# Substitutions in a nanobody against Flavobacteriales thymidine kinase

Target, thymidine kinase from Flavobacteriales: MVYILTGDIQTGKSYALNAWLKNKSNVVGLLSLCNTDGTRNFTDIRNKQTFSMHANDKDTEEQKIYVGRFIFSKLAFEMANSIIQFEVHQTDYTYLIVDELGKLELKQSGLYVSTRKLATKFEGETNTHLILVVRSALLDQVIEHYNLKPHKILHKADLKLL

Starting nanobody (VHH) binder: QVQLVESGGGSVQAGGSLRLSCAASGSDTNFNIMGWYRQAPGKQRELVAAILSPGITYYADFVKGRFTISRDNAKNTVYLQMNSLKPEDTAVYYCKATKYDYSSGYDYYDYWGQGTQVTVSS

Predicted starting complex, target first:
Amino acid sequence: MVYILTGDIQTGKSYALNAWLKNKSNVVGLLSLCNTDGTRNFTDIRNKQTFSMHANDKDTEEQKIYVGRFIFSKLAFEMANSIIQFEVHQTDYTYLIVDELGKLELKQSGLYVSTRKLATKFEGETNTHLILVVRSALLDQVIEHYNLKPHKILHKADLKLL
Amino acid sequence: QVQLVESGGGSVQAGGSLRLSCAASGSDTNFNIMGWYRQAPGKQRELVAAILSPGITYYADFVKGRFTISRDNAKNTVYLQMNSLKPEDTAVYYCKATKYDYSSGYDYYDYWGQGTQVTVSS
């Protein structure tokens, strides 16, 4: 089954996911959490490791992704894409989480390479599920861009039903 | 076309150490994932450890810090350092390598080694 967890940026979707997964076994994938200083990290759910999304001063220009005022690490997105690609082929999970699809993915960048056809692996599945996290402002664009026809919309309160 | 050759298996007493090696050869050895699986008699093959191309590592829960996976890209070789071995680690250990086709999304090619026996006696 394909689920889309949506809401505004201020609705605490990642807090709700983080709380929900503490009561679950067999959850894998990728979280994207914002720190109090405005920086963002990826978290690998399987190994519980976090890594910064941002480029550092030792990165070359080829190792950087520019998004408005943000400078992201190409290596961090390679790591994130590798995590998703590893997990999709595993059989020891019930839920695969991708947090978050946004403006980079609408430009076929960021997580797009690992996610472009990800939903097709789950459309016929009854025992394994994909949860895509998308801000409400981008929801229609992401559904069209990814061609997500067989899907179910969730809000943070609906997580208790999973 | 692609060949994986394991080495470093053998017999050891409990508490001992072994280092497994898997050398990859062939036309395209730039793998996205390399890893170790094991199979004990009468059991299913299970993941022991994996290393992803960017350097991310995964370990099965039963490893509990005893094993370390590493990769030497210049030699196209993956290693499994096994410390504090227990009799329940007795199994055939298989090297696996995976290459993705990013253009098609989820097409992938798995390659397996022949296996190397690890026997841990009490």

All structures and binding outcomes described here are computed predictions, not laboratory measurements.

## The tyrosines of CDR2 and CDR3

Candidate 1. Do the binder substitutions Y58W and Y106I improve, impair or maintain binding?

Prediction: They likely impair it severely. In the starting design, binder Y58 hydrogen-bonds to target D44 and lies against target R46, N47 and F86, while binder Y106 only grazes target K117. The candidate cannot be placed reliably on the target. Tryptophan is bulkier and lacks tyrosine's hydroxyl, which may matter, though either substitution could contribute. The starting design remains the parent, the best design so far and the basis for the next candidate.

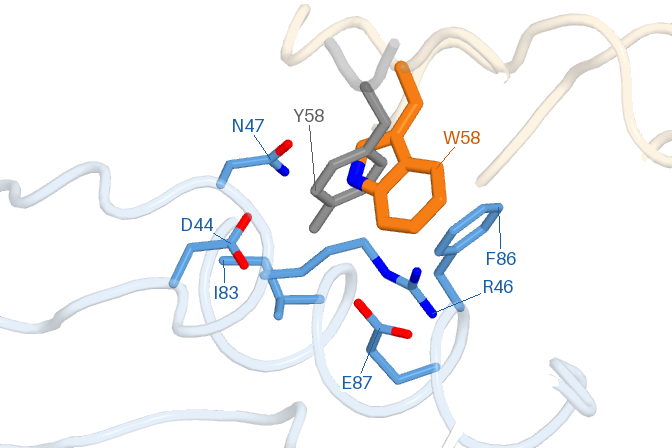
Y58W beside target D44, R46, N47 and F86, with the old side chain gray, the new one orange and target residues blue. Throughout, dashed lines are the polar contacts of just the one model drawn; the text follows the consensus of the predictions, so the two can differ.

Candidate 2. Does the Y58F, Y102R variant retain, exceed or fall short of the parent's binding?

Prediction: It falls far short. Phenylalanine removes the hydroxyl that binder Y58 offers target D44. Arginine replaces a ring that hydrogen-bonds to target Q85 and touches target V113. No dependable complex emerges, so the two effects cannot be separated.

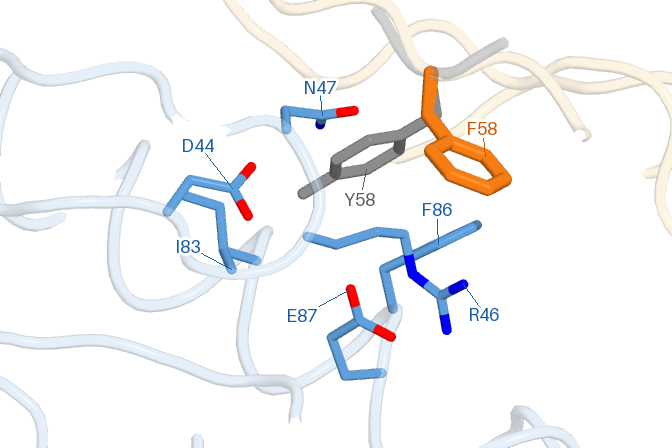
Y58F with target D44, R46, N47 and F86.

Candidate 3. Is Y106K with Y108F favourable or unfavourable for binding?

Prediction: Favourable. Binder F108 rests against target H89 as the tyrosine does in the parent, and binder position 106 goes from brushing target K117 to having no stable partner. These contacts do not explain the gain. Both substitutions pass into the new parent.

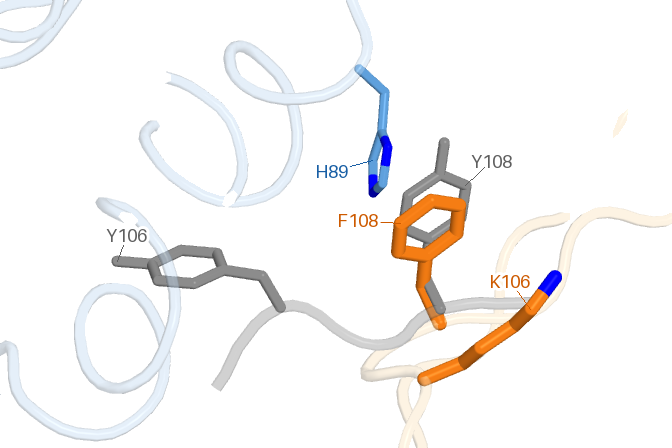
Y106K and Y108F near target H89, with the old binder overlaid on the new pose.

## CDR2 at target S82, and CDR3 at target R116 and K117

Candidate 4. True or false: L52F with D107N strengthens binding?

Prediction: False; binding gets much weaker. In the parent, binder L52 fits against target S82 and F86, and binder D107 forms salt bridges with target R116 and K117. The candidate has no trustworthy placement. A rigid phenyl ring may crowd the target helix, and neutral asparagine cannot keep the charge pairing.

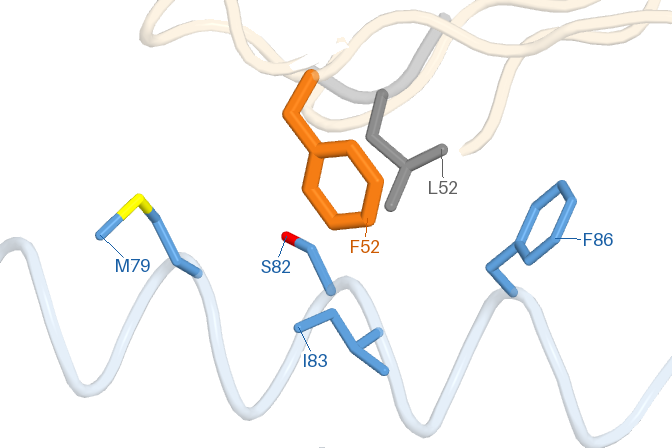
L52F among target M79, S82, I83 and F86.

Candidate 5. Consider L52R with P54A. Does the pair raise, lower or preserve binding?

Prediction: It lowers binding sharply. Binder L52 and P54 together cover target M79, S82 and F86, and with both replaced the binding mode becomes uncertain. Arginine plausibly brings a charge to a largely nonpolar patch, while alanine offers less surface than proline.

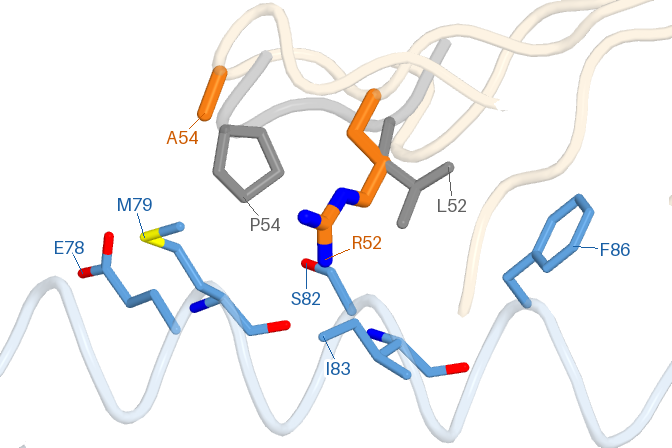
L52R and P54A near target M79, S82 and F86, with the variant overlaid on the parent's pose.

Candidate 6. Do P54S and Y102E improve, impair or maintain binding?

Prediction: They likely impair it greatly. The parent meets target M79 and S82 through P54, and target Q85 and V113 through Y102. The candidate yields no reliable structure of the complex. Both replacements are more polar, so lost nonpolar contact is one possible cause.

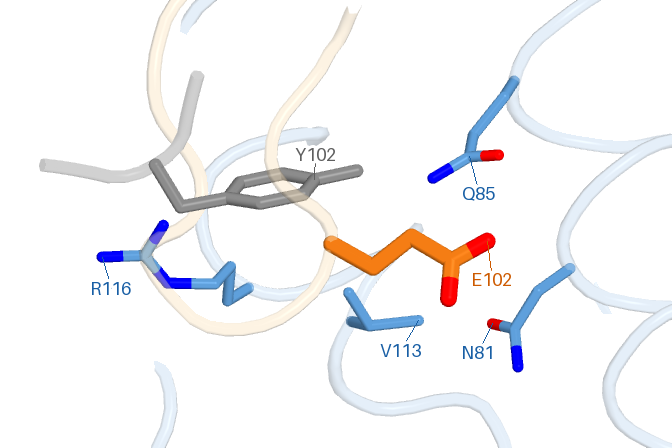
Y102E near target Q85, V113 and R116, with the variant superposed on the parent's pose.

Candidate 7. Does the D107K variant retain, exceed or fall short of the parent's binding?

Prediction: It falls short. The salt bridges to target R116 and K117 disappear, and binder K107 finds no lasting partner. Binder I56 also loses touch with target I83. As the only substitution here, this charge reversal suggests that the target's basic patch prefers an acidic neighbour.

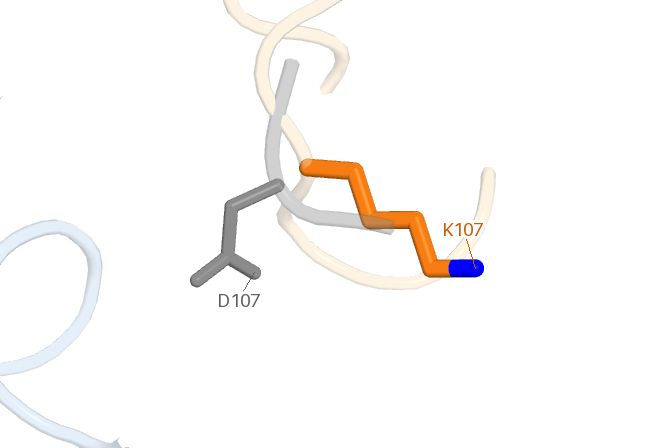
D107K, with the old binder overlaid on the new pose and no target residue close enough to draw.

Candidate 8. Is P54F with D107Y favourable or unfavourable for binding?

Prediction: Strongly unfavourable. Binder F54 meets target L75 and E78 instead of M79 and S82. Binder Y107 leans on target K117 but cannot form the aspartate's salt bridges. Both rings find something to touch, yet the new contacts apparently do not make up for the old ones.

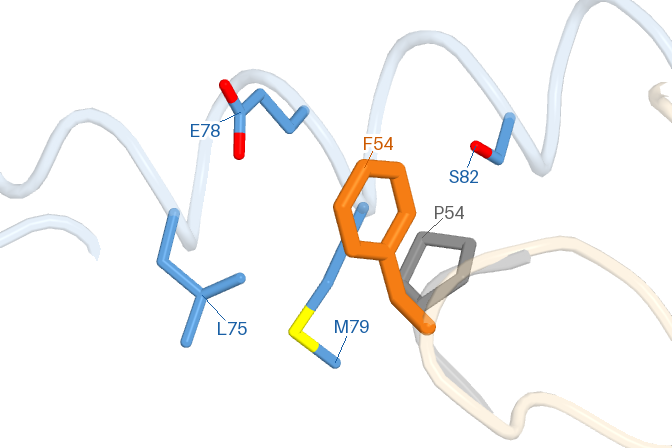
P54F with target L75, E78, M79 and S82.

## CDR1 and CDR2 around target F86

Candidate 9. True or false: I33Y with F108Y strengthens binding?

Prediction: True, binding improves. Binder Y33 keeps the isoleucine's contact with target F86, and the restored binder Y108 stays against target H89. Elsewhere, binder Y37 gains a hydrogen bond to target Q90, and binder Y100 reaches H89. An aromatic partner may suit F86, but neither substitution is tested alone. Both are carried forward.

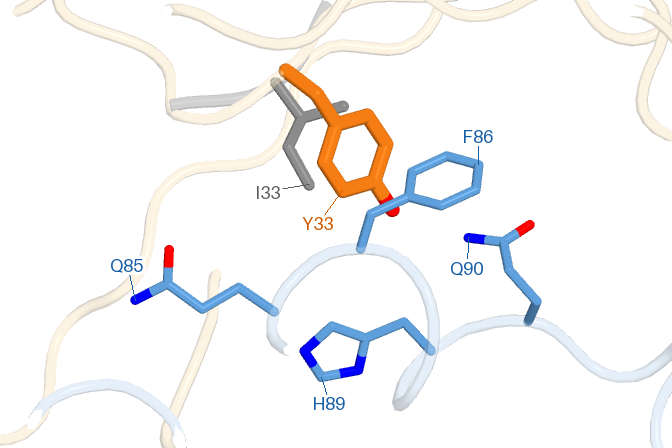
I33Y beside target Q85, F86, H89 and Q90.

Candidate 10. Consider Y33F with D107T. Does the pair raise, lower or preserve binding?

Prediction: It lowers binding. Binder F33 still meets target F86 and adds H89, but binder T107 loses the salt bridge to target K117. CDR2 also adjusts, gaining backbone hydrogen bonds to target S82 and N47 while its P54 trades contact with S82 for target L75. The missing charge fits the D107K result, although the missing hydroxyl at position 33 may also count.

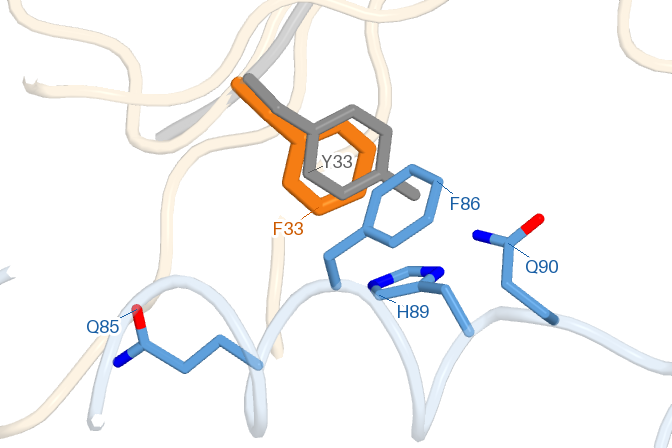
Y33F beside target Q85, F86, H89 and Q90.

Candidate 11. Does P54T improve, impair or maintain binding?

Prediction: It likely improves binding. Binder T54 keeps proline's contacts with target M79 and S82 and adds a hydrogen bond to S82. Threonine carries both a methyl group and a hydroxyl, which seems to suit a surface where a methionine adjoins a serine. The gain belongs to this substitution alone, and it joins the parent.

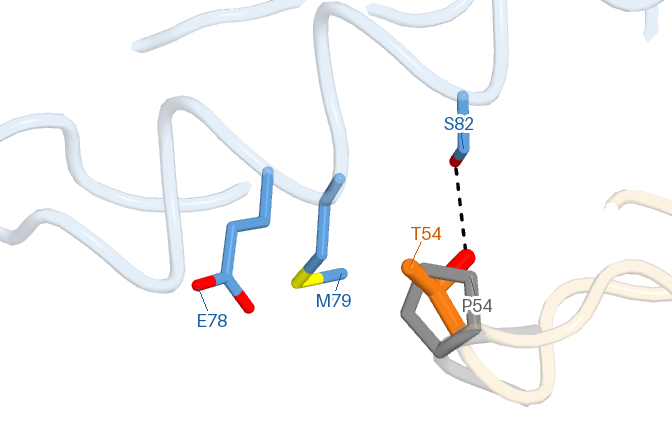
P54T with target E78, M79 and S82.

Candidate 12. Does the T54S, Y58F variant retain, exceed or fall short of the parent's binding?

Prediction: It falls far short. Binder S54 has a hydroxyl but no steady hold on the target, suggesting that threonine's methyl helps seat the side chain. Binder F58 stays among target R46, N47 and F86 but loses D44. Farther away, the salt bridge from binder D107 to target K117 also goes. Even very conservative substitutions can be costly together.

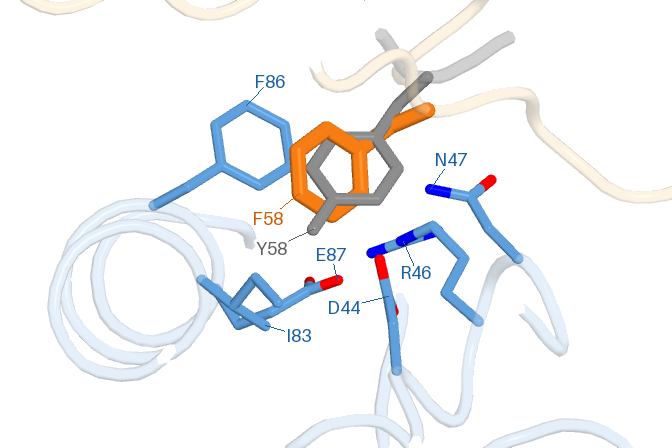
Y58F among target D44, R46, N47, I83 and F86.

## The loops around target Q85, H89 and R116

Candidate 13. Is Y100F with Y102L favourable or unfavourable for binding?

Prediction: Favourable. Binder F100 stays against target Q85 but gives up the hydrogen bond to its backbone, which now bonds to binder Y108. Binder L102 lets go of target V113 and keeps a backbone hydrogen bond to target R116, and binder S103 adds another. This rearrangement appears to outweigh the losses, which include the links from binder Y37 to target Q90 and from binder D107 to target K117. The pair enters the parent, with neither singled out for credit.

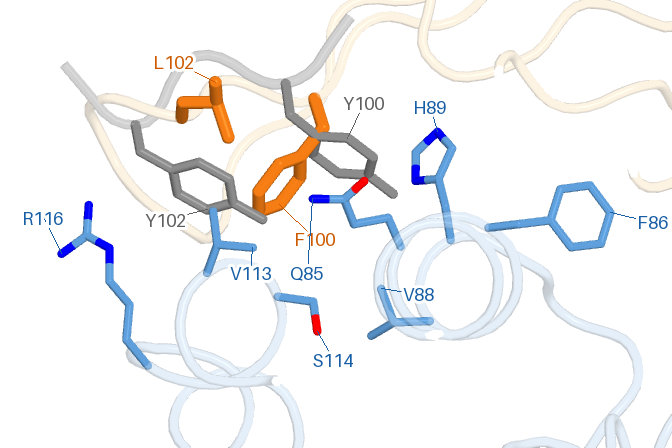
Y100F and Y102L near target Q85, H89, V113 and R116.

Candidate 14. True or false: F100L with G105Q strengthens binding?

Prediction: False; binding gets weaker. Binder L100 still touches target Q85, but binder N32 and Y108 lose their hydrogen bonds to that residue, even as binder Y37 regains target Q90. Binder Q105 makes no stable contact where glycine skims target R116 and K117. The ring at position 100 may organise its neighbours, or the loop may need glycine's flexibility.

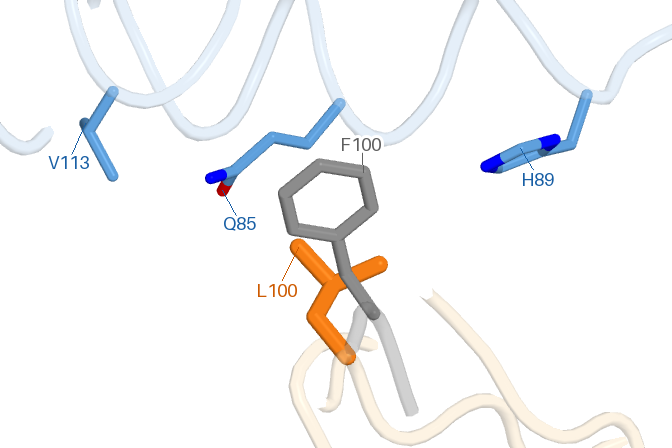
F100L with target Q85, H89 and V113.

Candidate 15. Consider L52N with Y108S. Does the pair raise, lower or preserve binding?

Prediction: It lowers binding steeply. In the parent, Y108 bonds to the backbone of target Q85 and spreads over target V88 and H89, while L52 covers target S82 and F86. The candidate has no convincing docked position. Small polar side chains probably cannot replace that much nonpolar surface.

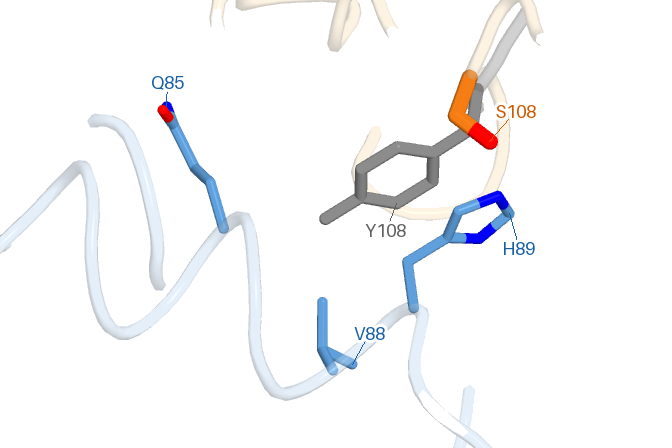
Y108S near target Q85, V88 and H89, with the variant overlaid on the parent's pose.

Candidate 16. Do N32H and G105E improve, impair or maintain binding?

Prediction: They likely impair it severely. Binder N32 hydrogen-bonds to target Q85 in the parent, and binder G105 sits at the fringe of target R116 and K117. Histidine may not reproduce the amide's bonding geometry, but the candidate's placement is too uncertain to tell.

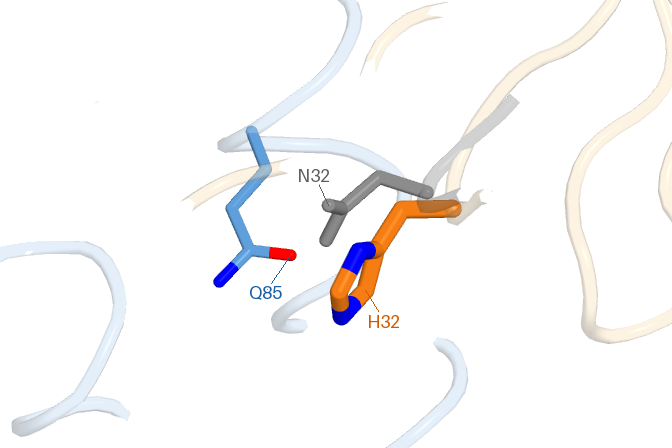
N32H near target Q85, with the variant superposed on the parent's pose.

Candidate 17. Does the variant with G105E alone retain, exceed or fall short of the parent's binding?

Prediction: It falls short. Despite its negative charge, binder E105 only brushes target K117. Some contacts appear elsewhere, but binder S103, Y108 and D110 lose their hydrogen bonds to target R116, Q85 and H89, respectively. Glycine may allow a loop shape that glutamate and glutamine disturb. The drop is smaller than in candidate 16, implying that N32H adds harm there.

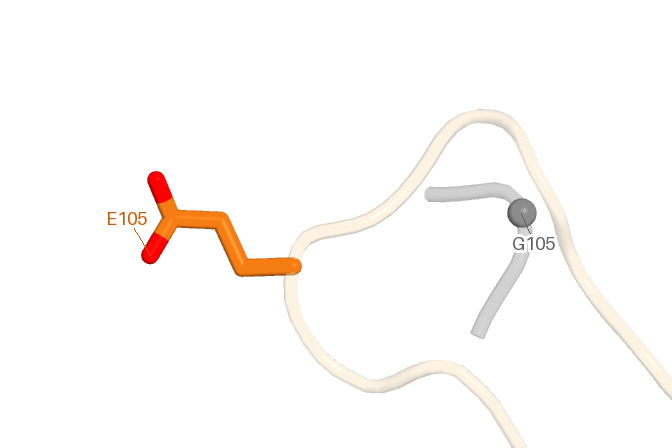
G105E, with the old binder overlaid on the new pose and no target residue near enough to show.

## The whole interface

Candidate 13 is the best design overall and is predicted to bind far better than the start. It carries I33Y, P54T, Y100F, Y102L and Y106K, with position 108 back to tyrosine.

Final sequence: QVQLVESGGGSVQAGGSLRLSCAASGSDTNFNYMGWYRQAPGKQRELVAAILSTGITYYADFVKGRFTISRDNAKNTVYLQMNSLKPEDTAVYYCKATKFDLSSGKDYYDYWGQGTQVTVSS

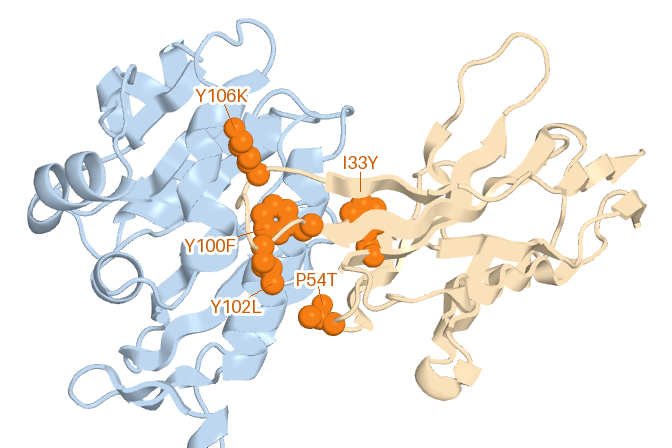
The final complex, with the target pale blue, the binder pale orange and side chains that differ from the start as orange spheres.

The predictions favour a binder that covers the target helix from E78 to H89. Binder Y33, A50, L52 and Y58 surround target F86 with aromatic and aliphatic side chains, and the tyrosines also hydrogen-bond to target Q90 and D44. Compact threonine at binder position 54 serves both target M79 and S82. Around target Q85 and H89, the preferred binder has an amide at 32 and rings at 100 and 108. Target R116 is held through backbone hydrogen bonds at binder positions 102 and 103, with leucine acceptable at 102 and glycine favoured at 105. Aspartate is worth keeping at 107, although its salt bridge is absent from the final model.

The clearest things to avoid in the binder are lysine at 107 and glutamate at 105, each unfavourable alone. Paired substitutions also argue, less directly, against replacing L52, Y58 or N32, putting a charge at 102, or using alanine, serine or phenylalanine at 54.